How does an antibody grip a small, cysteine-rich protein whose surface mixes charges with hydrophobic side chains? Here the target is a knottin scorpion toxin-like domain-containing protein from Triticinae, possibly just one domain of it. Its strands present basic R59 and acidic E66 along with L54, H55 and I60, while a helix contributes K38 and the loops carry further acids.

The target sequence: MESKAILLCLMLILQLGNSIHVEQCRQEASFTSPNCTKATCQSACQKSWGDDVLHVVCRITGITLETCYCIVCA

The starting antibody Fv: VH: EVQLVQSGAEVKKPGSSVKVSCKASGYTFTDYTMNWVRQAPGQGLEWMGEIYTEDDTAFYAQKFQGRVTITADKSTSTAYMELSSLRSEDTAVYYCARDPTEERYSDAMGYWGQGTTVTVSS VL: DIQMTQSPSSLSASVGDRVTITCRISENIELLLAWYQQKPGKAPKLLIYAASILADGVPSRFSGSGSGTDFTLTISSLQPEDFATYYCQHYEIFSYTFGQGTKLEIK

In silico complex, binder last:
Amino acid sequence: MESKAILLCLMLILQLGNSIHVEQCRQEASFTSPNCTKATCQSACQKSWGDDVLHVVCRITGITLETCYCIVCA
Amino acid sequence: EVQLVQSGAEVKKPGSSVKVSCKASGYTFTDYTMNWVRQAPGQGLEWMGEIYTEDDTAFYAQKFQGRVTITADKSTSTAYMELSSLRSEDTAVYYCARDPTEERYSDAMGYWGQGTTVTVSS
Amino acid sequence: DIQMTQSPSSLSASVGDRVTITCRISENIELLLAWYQQKPGKAPKLLIYAASILADGVPSRFSGSGSGTDFTLTISSLQPEDFATYYCQHYEIFSYTFGQGTKLEIK
């Protein structure tokens, strides 16, 4: 039970790791400003979601406006 | 100049696997995601998945979950897409694509590879 | 599930015409929408992203508008090279969905 089951679970986790926690990952808007940087977006996302933040992204969402999105996986 | 160059056309039998490569140049490979999109003959575009080349985290469309694996090799600036358990409906042109902006904006797909035709037939 | 509907599915027009293609999304997607042009045997070409931002090298006769659920691609004066298939695309993680396409043909 222990060693083979643990190895199988690790292999499944690695496969799902490339698939990532599909059912539990989502994109959340954090803030919108004229200047979104990786640093400010990371900080805001970590304040809201802590260790559940996988990635952050700044996207253009209006004329001269950028929105920080948090990719949150629980 | 950003370039995405894909591997050549493939003819495969049902039940086999195919692995398509996409070699990137003209930019810092790890600063952008790489997307994979396919198009069956006479059909529209279908997103398959993406990889964050920075840390090799990949996300897949639900339709392909369990059959597709997207990977990257930072040392060669090359992304790979492998599709297993091929069926005739997997016959399509497969594209790699990168977002249009440098470094920090948008997941829209501004740069595309030339496409790789995969034909699955008996 | 996000549903995307392009209208029309196909369209005939003449050089010089103003053409409008719409994309309707079942949920509010803010401005996270792109438009692509594709000619037979070629990879898609990005025209518009963030609903209204013209991609580099795209002629100014192309424009995008809309927000939320209703989006429009407009070609102000159709040129011979504009006869192609056009796709809208929603780009949110795990939900990168393309519309079914609008084929623009010469009348």
């Amino acid at each position: 039970m222990e060693s083979k089951a643990i190895l199988l679970c690790l292999m499944l986790i690695l496969q799902l790791g490339n698939s990532i926690h599909v059912e539990q990952c989502r994109q959340e808007a954090s803030f919108t400003s004229p200047n979104c940087t990786k640093a400010t977006c990371q900080s805001a996302c970590q304040k809201s979601w802590g260790d559940d933040v996988l990635h952050v992204v700044c996207r253009i969402t209006g004329i001269t406006l950028e929105t920080c999105y948090c990719i949150v996986c629980a | 100049e950003v370039q995405l160059v894909q591997s050549g056309a493939e003819v495969k039998k049902p039940g086999s696997s195919v692995k398509v490569s996409c070699k990137a140049s003209g930019y810092t490979f790890t600063d952008y995601t790489m997307n994979w999109v396919r198009q069956a003959p006479g059909q529209g575009l279908e997103w398959m998945g993406e990889i964050y080349t920075e840390d090799d985290t990949a996300f897949y469309a639900q339709k392909f979950q369990g059959r597709v694996t997207i990977t990257a090799d930072k040392s060669t600036s090359t992304a790979y897409m492998e599709l297993s358990s091929l069926r005739s409906e997997d016959t399509a042109v497969y594209y790699c694509a990168r977002d249009p902006t440098e470094e920090r904006y948008s997941d829209a797909m501004g740069y595309w590879g030339q496409g790789t035709t995969v034909t699955v037939s008996s | 599930d996000i549903q995307m509907t392009q209208s029309p599915s196909s369209l005939s027009a003449s050089v010089g015409d103003r053409v409008t293609i719409t994309c309707r999304i079942s949920e509010n997607i803010e401005l996270l929408l792109a438009w692509y042009q594709q000619k037979p045997g070629k990879a898609p070409k990005l025209l518009i992203y963030a609903a209204s931002i013209l991609a580099d090298g795209v002629p100014s006769r192309f424009s995008g508008s809309g927000s939320g659920t209703d989006f429009t691609l407009t070609i102000s004066s159709l040129q011979p090279e504009d006869f192609a298939t056009y796709y809208c695309q929603h780009y949110e993680i795990f939900s990168y969905t393309f519309g079914q396409g609008t084929k623009l043909e010469i009348k």

Binder residues take the prefix H: or L: for the heavy or light chain, numbered sequentially along each, and target residues have no prefix. At the start, H:E54, H:R104 and H:D107 form salt bridges with K38, E66 and R59, respectively, while CDR-L3 lies against C25, R26, Q27 and I71. Each trial edits the incumbent, the best design so far. All structures and binding effects here are computed, not measured, and may be mistaken.

What comes of A to N at position H:58 together with L to S at position L:32? Predicted binding is about the same. H:A58 has no steady contact, whereas L:L32 in CDR-L1 rests on R59. The variant cannot be placed on the target with confidence, so its contacts offer no explanation, and the starting design remains the incumbent.

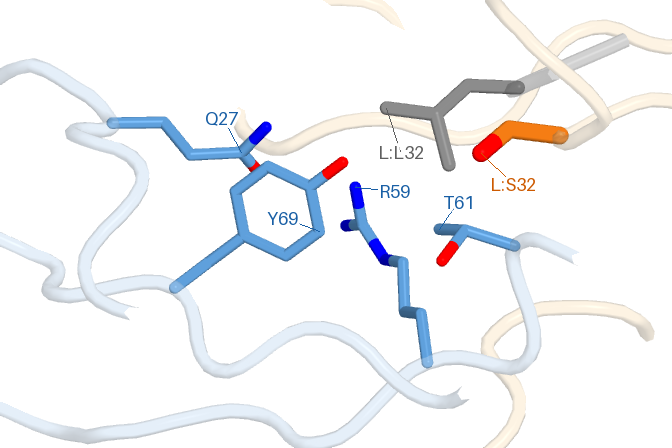
L to S at L:32 near Q27, R59, T61 and Y69, with the old side chain gray, the new one orange and target residues blue. These views use one predicted model apiece and draw its polar contacts as dashes; the text counts only contacts that most of the models share.

How does CDR-H3 respond to R to L at position H:104 and Y to T at position H:105? The variant is expected to bind about as well, and is not kept. Leucine gives up the arginine's salt bridge with E66 and hydrogen bond to the C36 backbone, lying against K38 and C58 instead. H:T105 packs against I60, which the tyrosine only grazed. The pose shifts and the light chain gains contacts with R59, perhaps offsetting the lost charge pair.

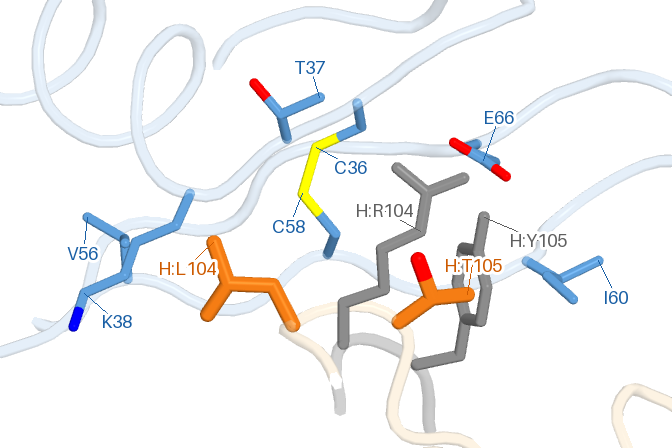
R to L at H:104 and Y to T at H:105, with C36, K38, C58, I60 and E66.

What about D to R at position H:55 and T to K at position H:57, in CDR-H2? The pair is predicted to strengthen binding and makes the new incumbent. H:D55 hydrogen-bonds to H55, whereas the longer arginine reaches the backbone of D51 and V53. H:T57 only brushes the target, but lysine forms a salt bridge with E23, and both new side chains lie against L54. The pose shifts, costing the bridge from H:E54 to K38. Long, positive side chains plausibly suit this acidic edge, though neither edit is tested alone.

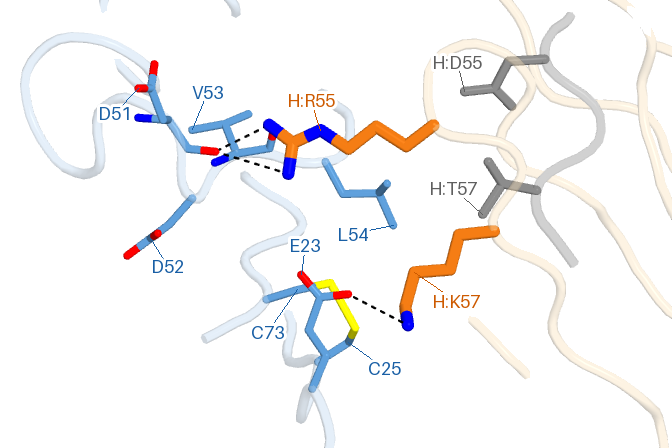
D to R at H:55 and T to K at H:57, with E23, D51, V53 and L54.

What follows from Y to F at position H:105 and I to L at position L:93? The computed effect is neutral, so the incumbent stands. Phenylalanine keeps the tyrosine's main-chain hydrogen bond with C58 and packs against V57 instead of R59. L:L93 sits more closely on Q27, while H:R55 loses its bond to D51. These conservative swaps seem to trade contacts evenly.

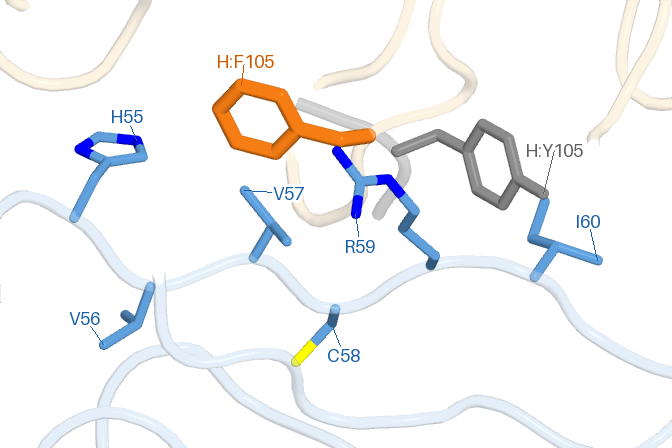
Y to F at H:105, with V57, C58 and R59.

How does the design fare with Y to R at position H:52 and D to N at position H:99? It is expected to be a much weaker binder and is set aside. H:Y52 lies against L54 and H55, while H:D99 has no steady target contact. Replacing an aromatic surface with a charge may spoil that packing, but the variant has no reliable pose, and the edit at H:99 could also be responsible.

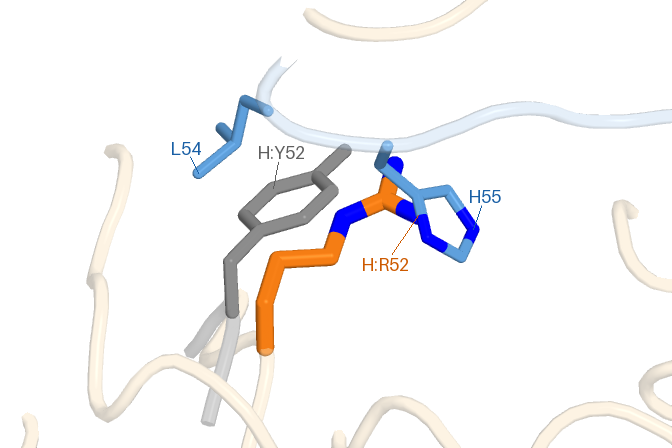
Y to R at H:52, with L54 and H55.

In CDR-H1, what is the effect of Y to F at position H:32 and T to S at position H:33? Predicted binding hardly moves, and neither edit is retained. Neither aromatic residue at H:32 holds a steady contact, and serine loses only the threonine's glancing touch on H55. There seems to be little here to lose.

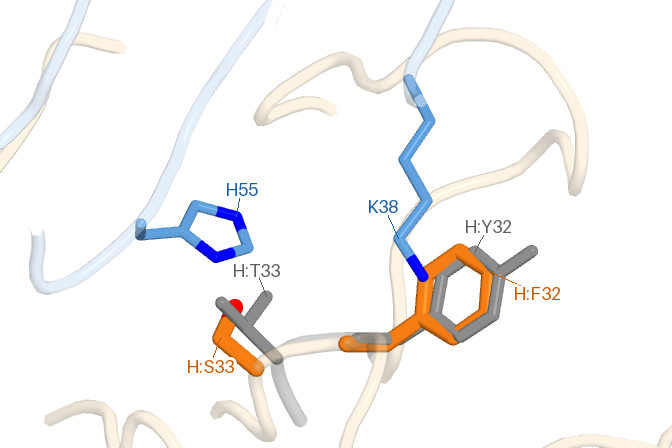
Y to F at H:32 and T to S at H:33, with K38 and H55.

And D to Y at position H:31 with T to V at position H:33? This combination is predicted to boost binding, and both edits carry forward. Tyrosine preserves the aspartate's main-chain hydrogen bond to K38 and adds packing against that lysine. Valine, threonine's shape with a methyl in place of the hydroxyl, settles against H55. Added nonpolar contact is a likely reason, though the credit cannot be divided.

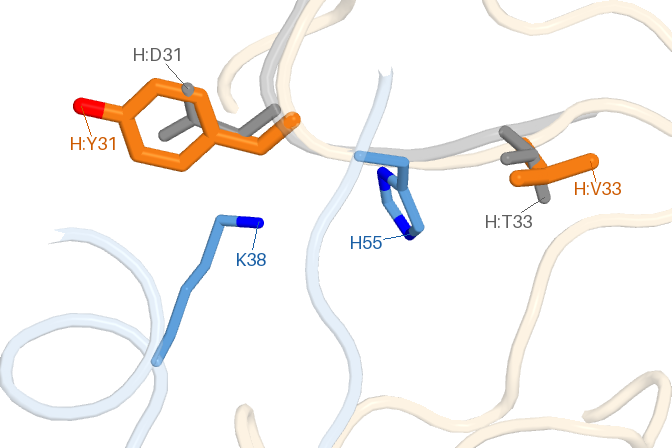
D to Y at H:31 and T to V at H:33, with K38 and H55.

What happens with D to S at position H:107 and Y to T at position L:91? The edits are computed to be unfavorable and are dropped. Both positions face R59. Serine offers a hydrogen bond where aspartate made a salt bridge, and threonine scarcely reaches the side chain that tyrosine packed against. L:E92 picks up a bridge to R59, apparently too little to make up for these losses and for lost light-chain packing on I60 and Q27.

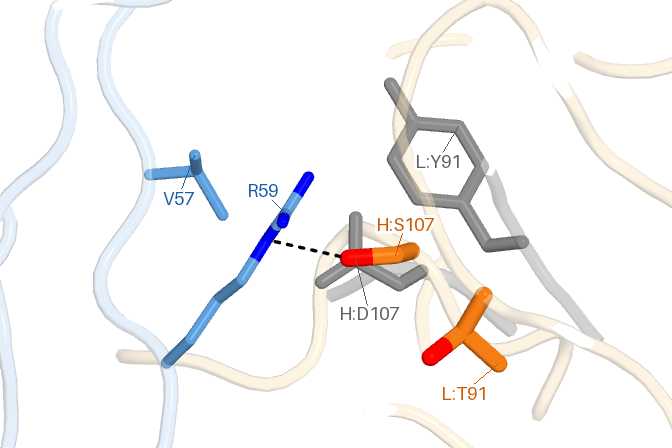
D to S at H:107 and Y to T at L:91, with V57 and R59.

What does Y to S at position H:105 do alone? The variant is predicted to bind more tightly and becomes the incumbent. In this background the tyrosine only skims C58, whereas serine makes a backbone-to-backbone hydrogen bond with it, although the light chain loses some packing on I60 and R59. A small side chain may let the loop settle against the strand. Tyrosine and phenylalanine make the same bond in earlier designs, however, so it does not require serine.

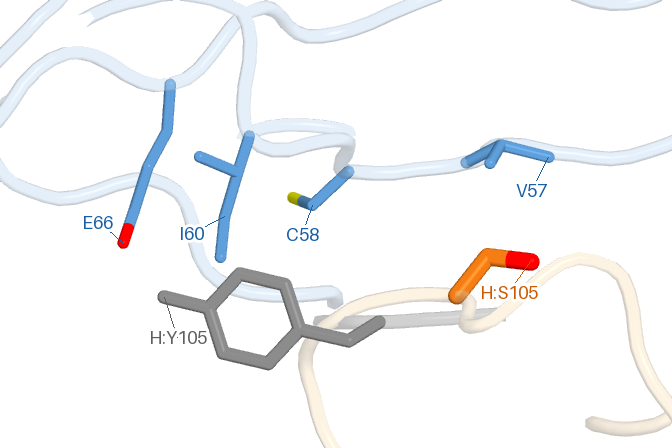
Y to S at H:105, with V57, C58, I60 and E66.

Where do V to T at position H:33 and E to T at position H:103 lead? They are predicted to diminish binding sharply and are discarded. H:T33 loses the valine's contact with H55. In CDR-H3, H:E103 lies along T37 and hydrogen-bonds to the K38 backbone, while the shorter threonine just brushes K38. Either loss, or both, could account for the drop.

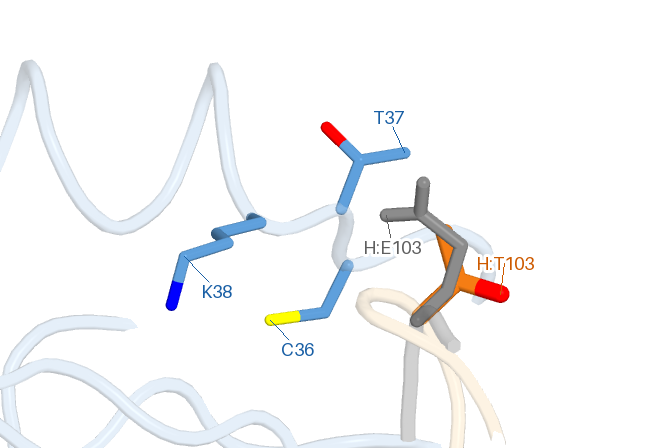
E to T at H:103, with C36, T37 and K38.

How about L to M at position L:32 by itself? This variant is expected to be a weaker binder, so leucine stays. The leucine has no steady contact at this stage, while methionine reaches R59 and the light chain gains packing nearby. Yet CDR-H3 loses the bond from H:S105 to C58, a bond from H:R104 to N35 and the packing of H:D107 on R59. The new contact may come at that loop's expense.

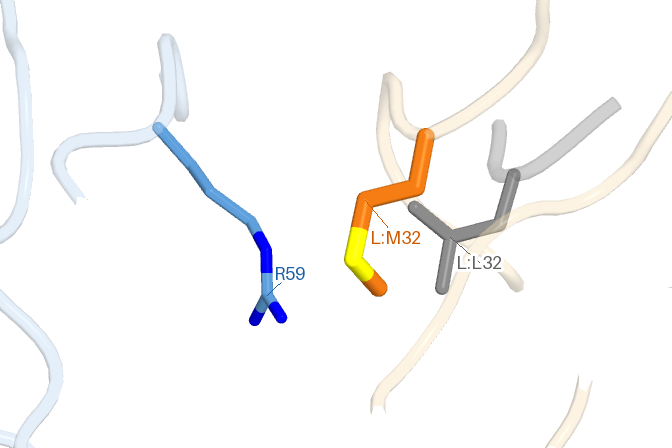
L to M at L:32, with R59.

What results from Y to R at position H:31 and R to S at position H:55? Binding is predicted to weaken greatly, and the incumbent holds. H:Y31 by now only grazes K38 and H55, but arginine puts a positive charge close to K38, where repulsion is likely. Serine retains little of H:R55's packing on L54. The pose also shifts, and H:V33 comes off H55.

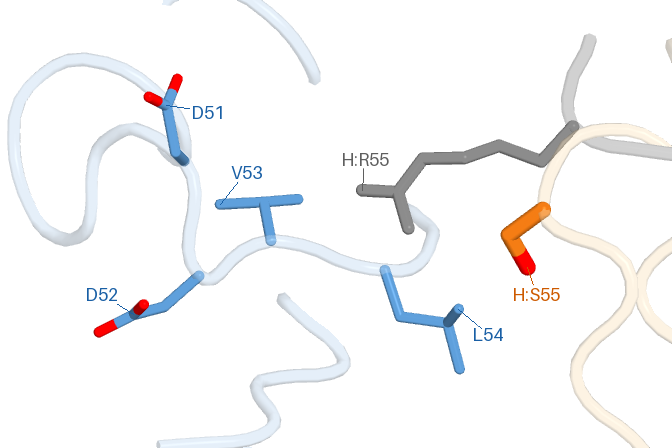
R to S at H:55, with D51, D52, V53 and L54.

What is the outcome of V to E at position H:33 and D to N at position H:107? The pair is computed to be strongly unfavorable and is rejected. Glutamate makes no steady contact where valine covers H55. Asparagine, though close to aspartate in size, has no charge, and the salt bridge with R59 dwindles to a faint touch. The bond from H:S105 to C58 disappears too, so several losses may contribute.

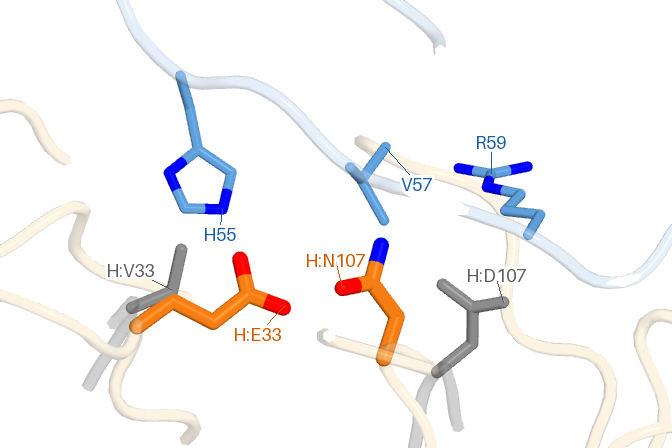
V to E at H:33 and D to N at H:107, with H55, V57 and R59.

What if Y to K at position H:32 accompanies D to N at position H:107? The design is predicted to bind far more weakly, and neither edit is kept. Lysine loses only a slight contact with H55, while asparagine gives up R59, and a new bridge from L:E92 to that arginine brings no rescue. Every variant lacking H:D107 fares worse, which suggests its charge matters, although each carries a second edit.

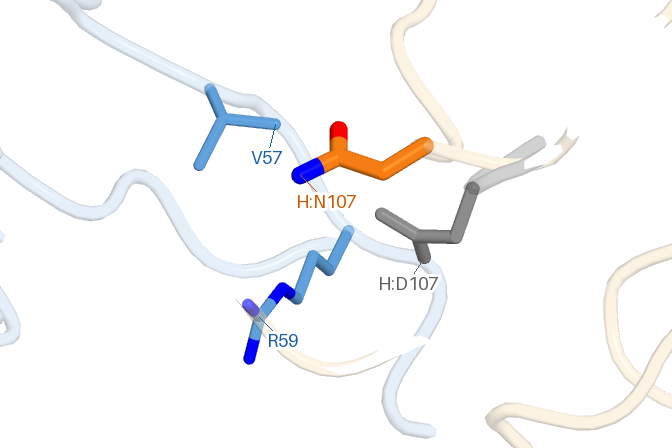
D to N at H:107, with V57 and R59.

How do S to T at position H:106 and Y to F at position L:91 play out? They are computed to be favorable and join the incumbent. H:106 has no steady contact before or after. L:F91 packs against R59, which the tyrosine now only brushes, and both H:Y52 and L:I93 gain contact with I71. Shedding the hydroxyl may let the ring sit closer to the arginine, though H:T106 could help by shaping its loop.

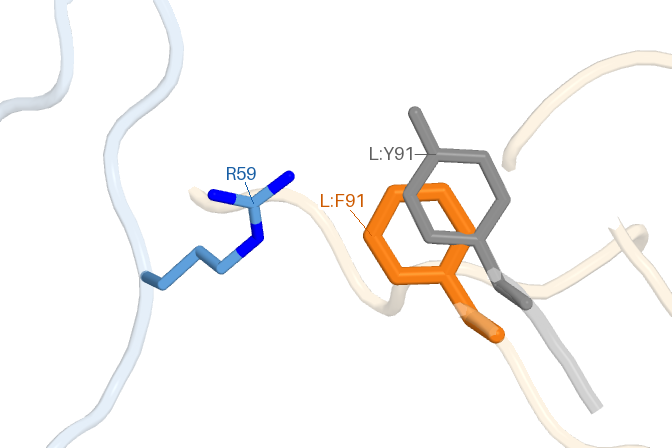
Y to F at L:91, with R59.

What of R to D at position H:55 and K to T at position H:57? Restoring these starting residues is predicted to weaken binding severely, so arginine and lysine stay. The incumbent uses them to bind the D51 and V53 backbone, pair with E23 and cover L54. No trustworthy pose emerges for the variant, but the result agrees with the earlier gain from the opposite edits.

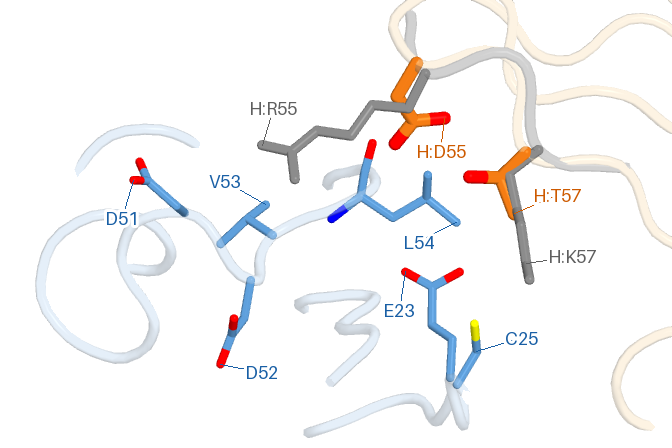
R to D at H:55 and K to T at H:57, overlaid on the incumbent's pose, with E23, D51, V53 and L54.

What does R to Q at position H:104 change? Expected binding is essentially level, and the incumbent is retained. Arginine packs against I60 and forms a salt bridge with E66, whereas glutamine hydrogen-bonds to E66 and the C36 backbone. Together with the earlier leucine variant, this suggests that other contacts can stand in for the charge pair.

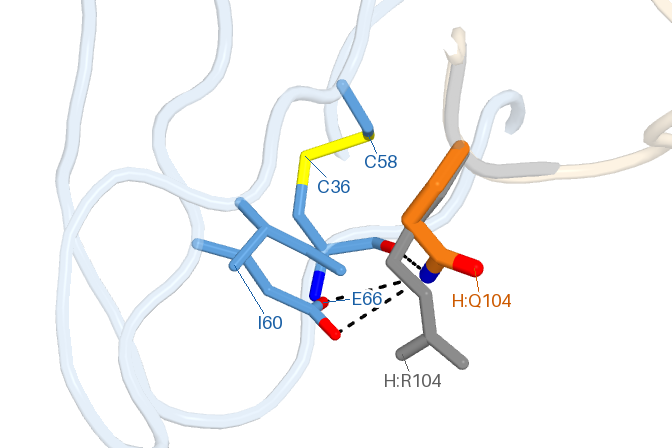
R to Q at H:104, with C36, C58, I60 and E66.

The best design overall carries H:Y31, H:V33, H:R55, H:K57, H:S105, H:T106 and L:F91. It is predicted to bind far more tightly than the start, with a confidently modelled interface.

Its sequence: VH: EVQLVQSGAEVKKPGSSVKVSCKASGYTFTYYVMNWVRQAPGQGLEWMGEIYTERDKAFYAQKFQGRVTITADKSTSTAYMELSSLRSEDTAVYYCARDPTEERSTDAMGYWGQGTTVTVSS VL: DIQMTQSPSSLSASVGDRVTITCRISENIELLLAWYQQKPGKAPKLLIYAASILADGVPSRFSGSGSGTDFTLTISSLQPEDFATYYCQHFEIFSYTFGQGTKLEIK

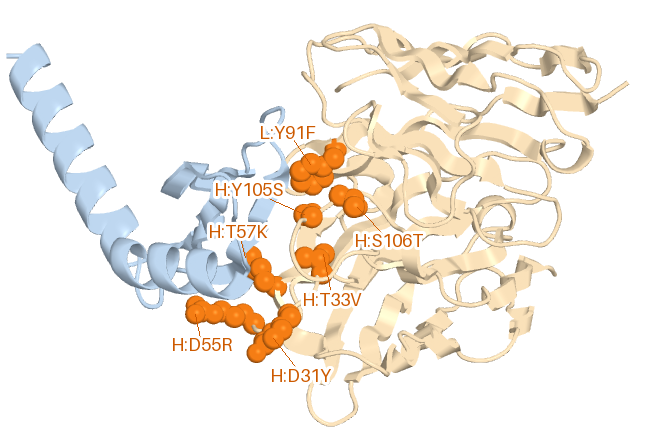
The final complex, with the target pale blue, the binder pale orange and side chains that differ from the start as orange spheres.

What, then, does this target want? The predictions favor long, positive side chains at H:55 and H:57 for the edge around E23, D51 and L54, and nonpolar packing on H55 from H:V33 and H:Y52. At R59 they favor an acid at H:107 with an aromatic ring at L:91. They also favor serine at H:105, pairing backbones with C58, and keeping H:E103 within reach of T37 and K38. H:F59, L:I93 and L:F94 supply hydrophobic contact around C25 and I71, while H:104 tolerates glutamine.

The predictions disfavor a positive charge at H:31 beside K38, polar replacements for H:V33, short side chains at H:55, a neutral residue at H:107 and methionine at L:32. Most of these preferences come from paired edits, and only those for serine at H:105, against methionine at L:32 and for tolerance at H:104 rest on single ones.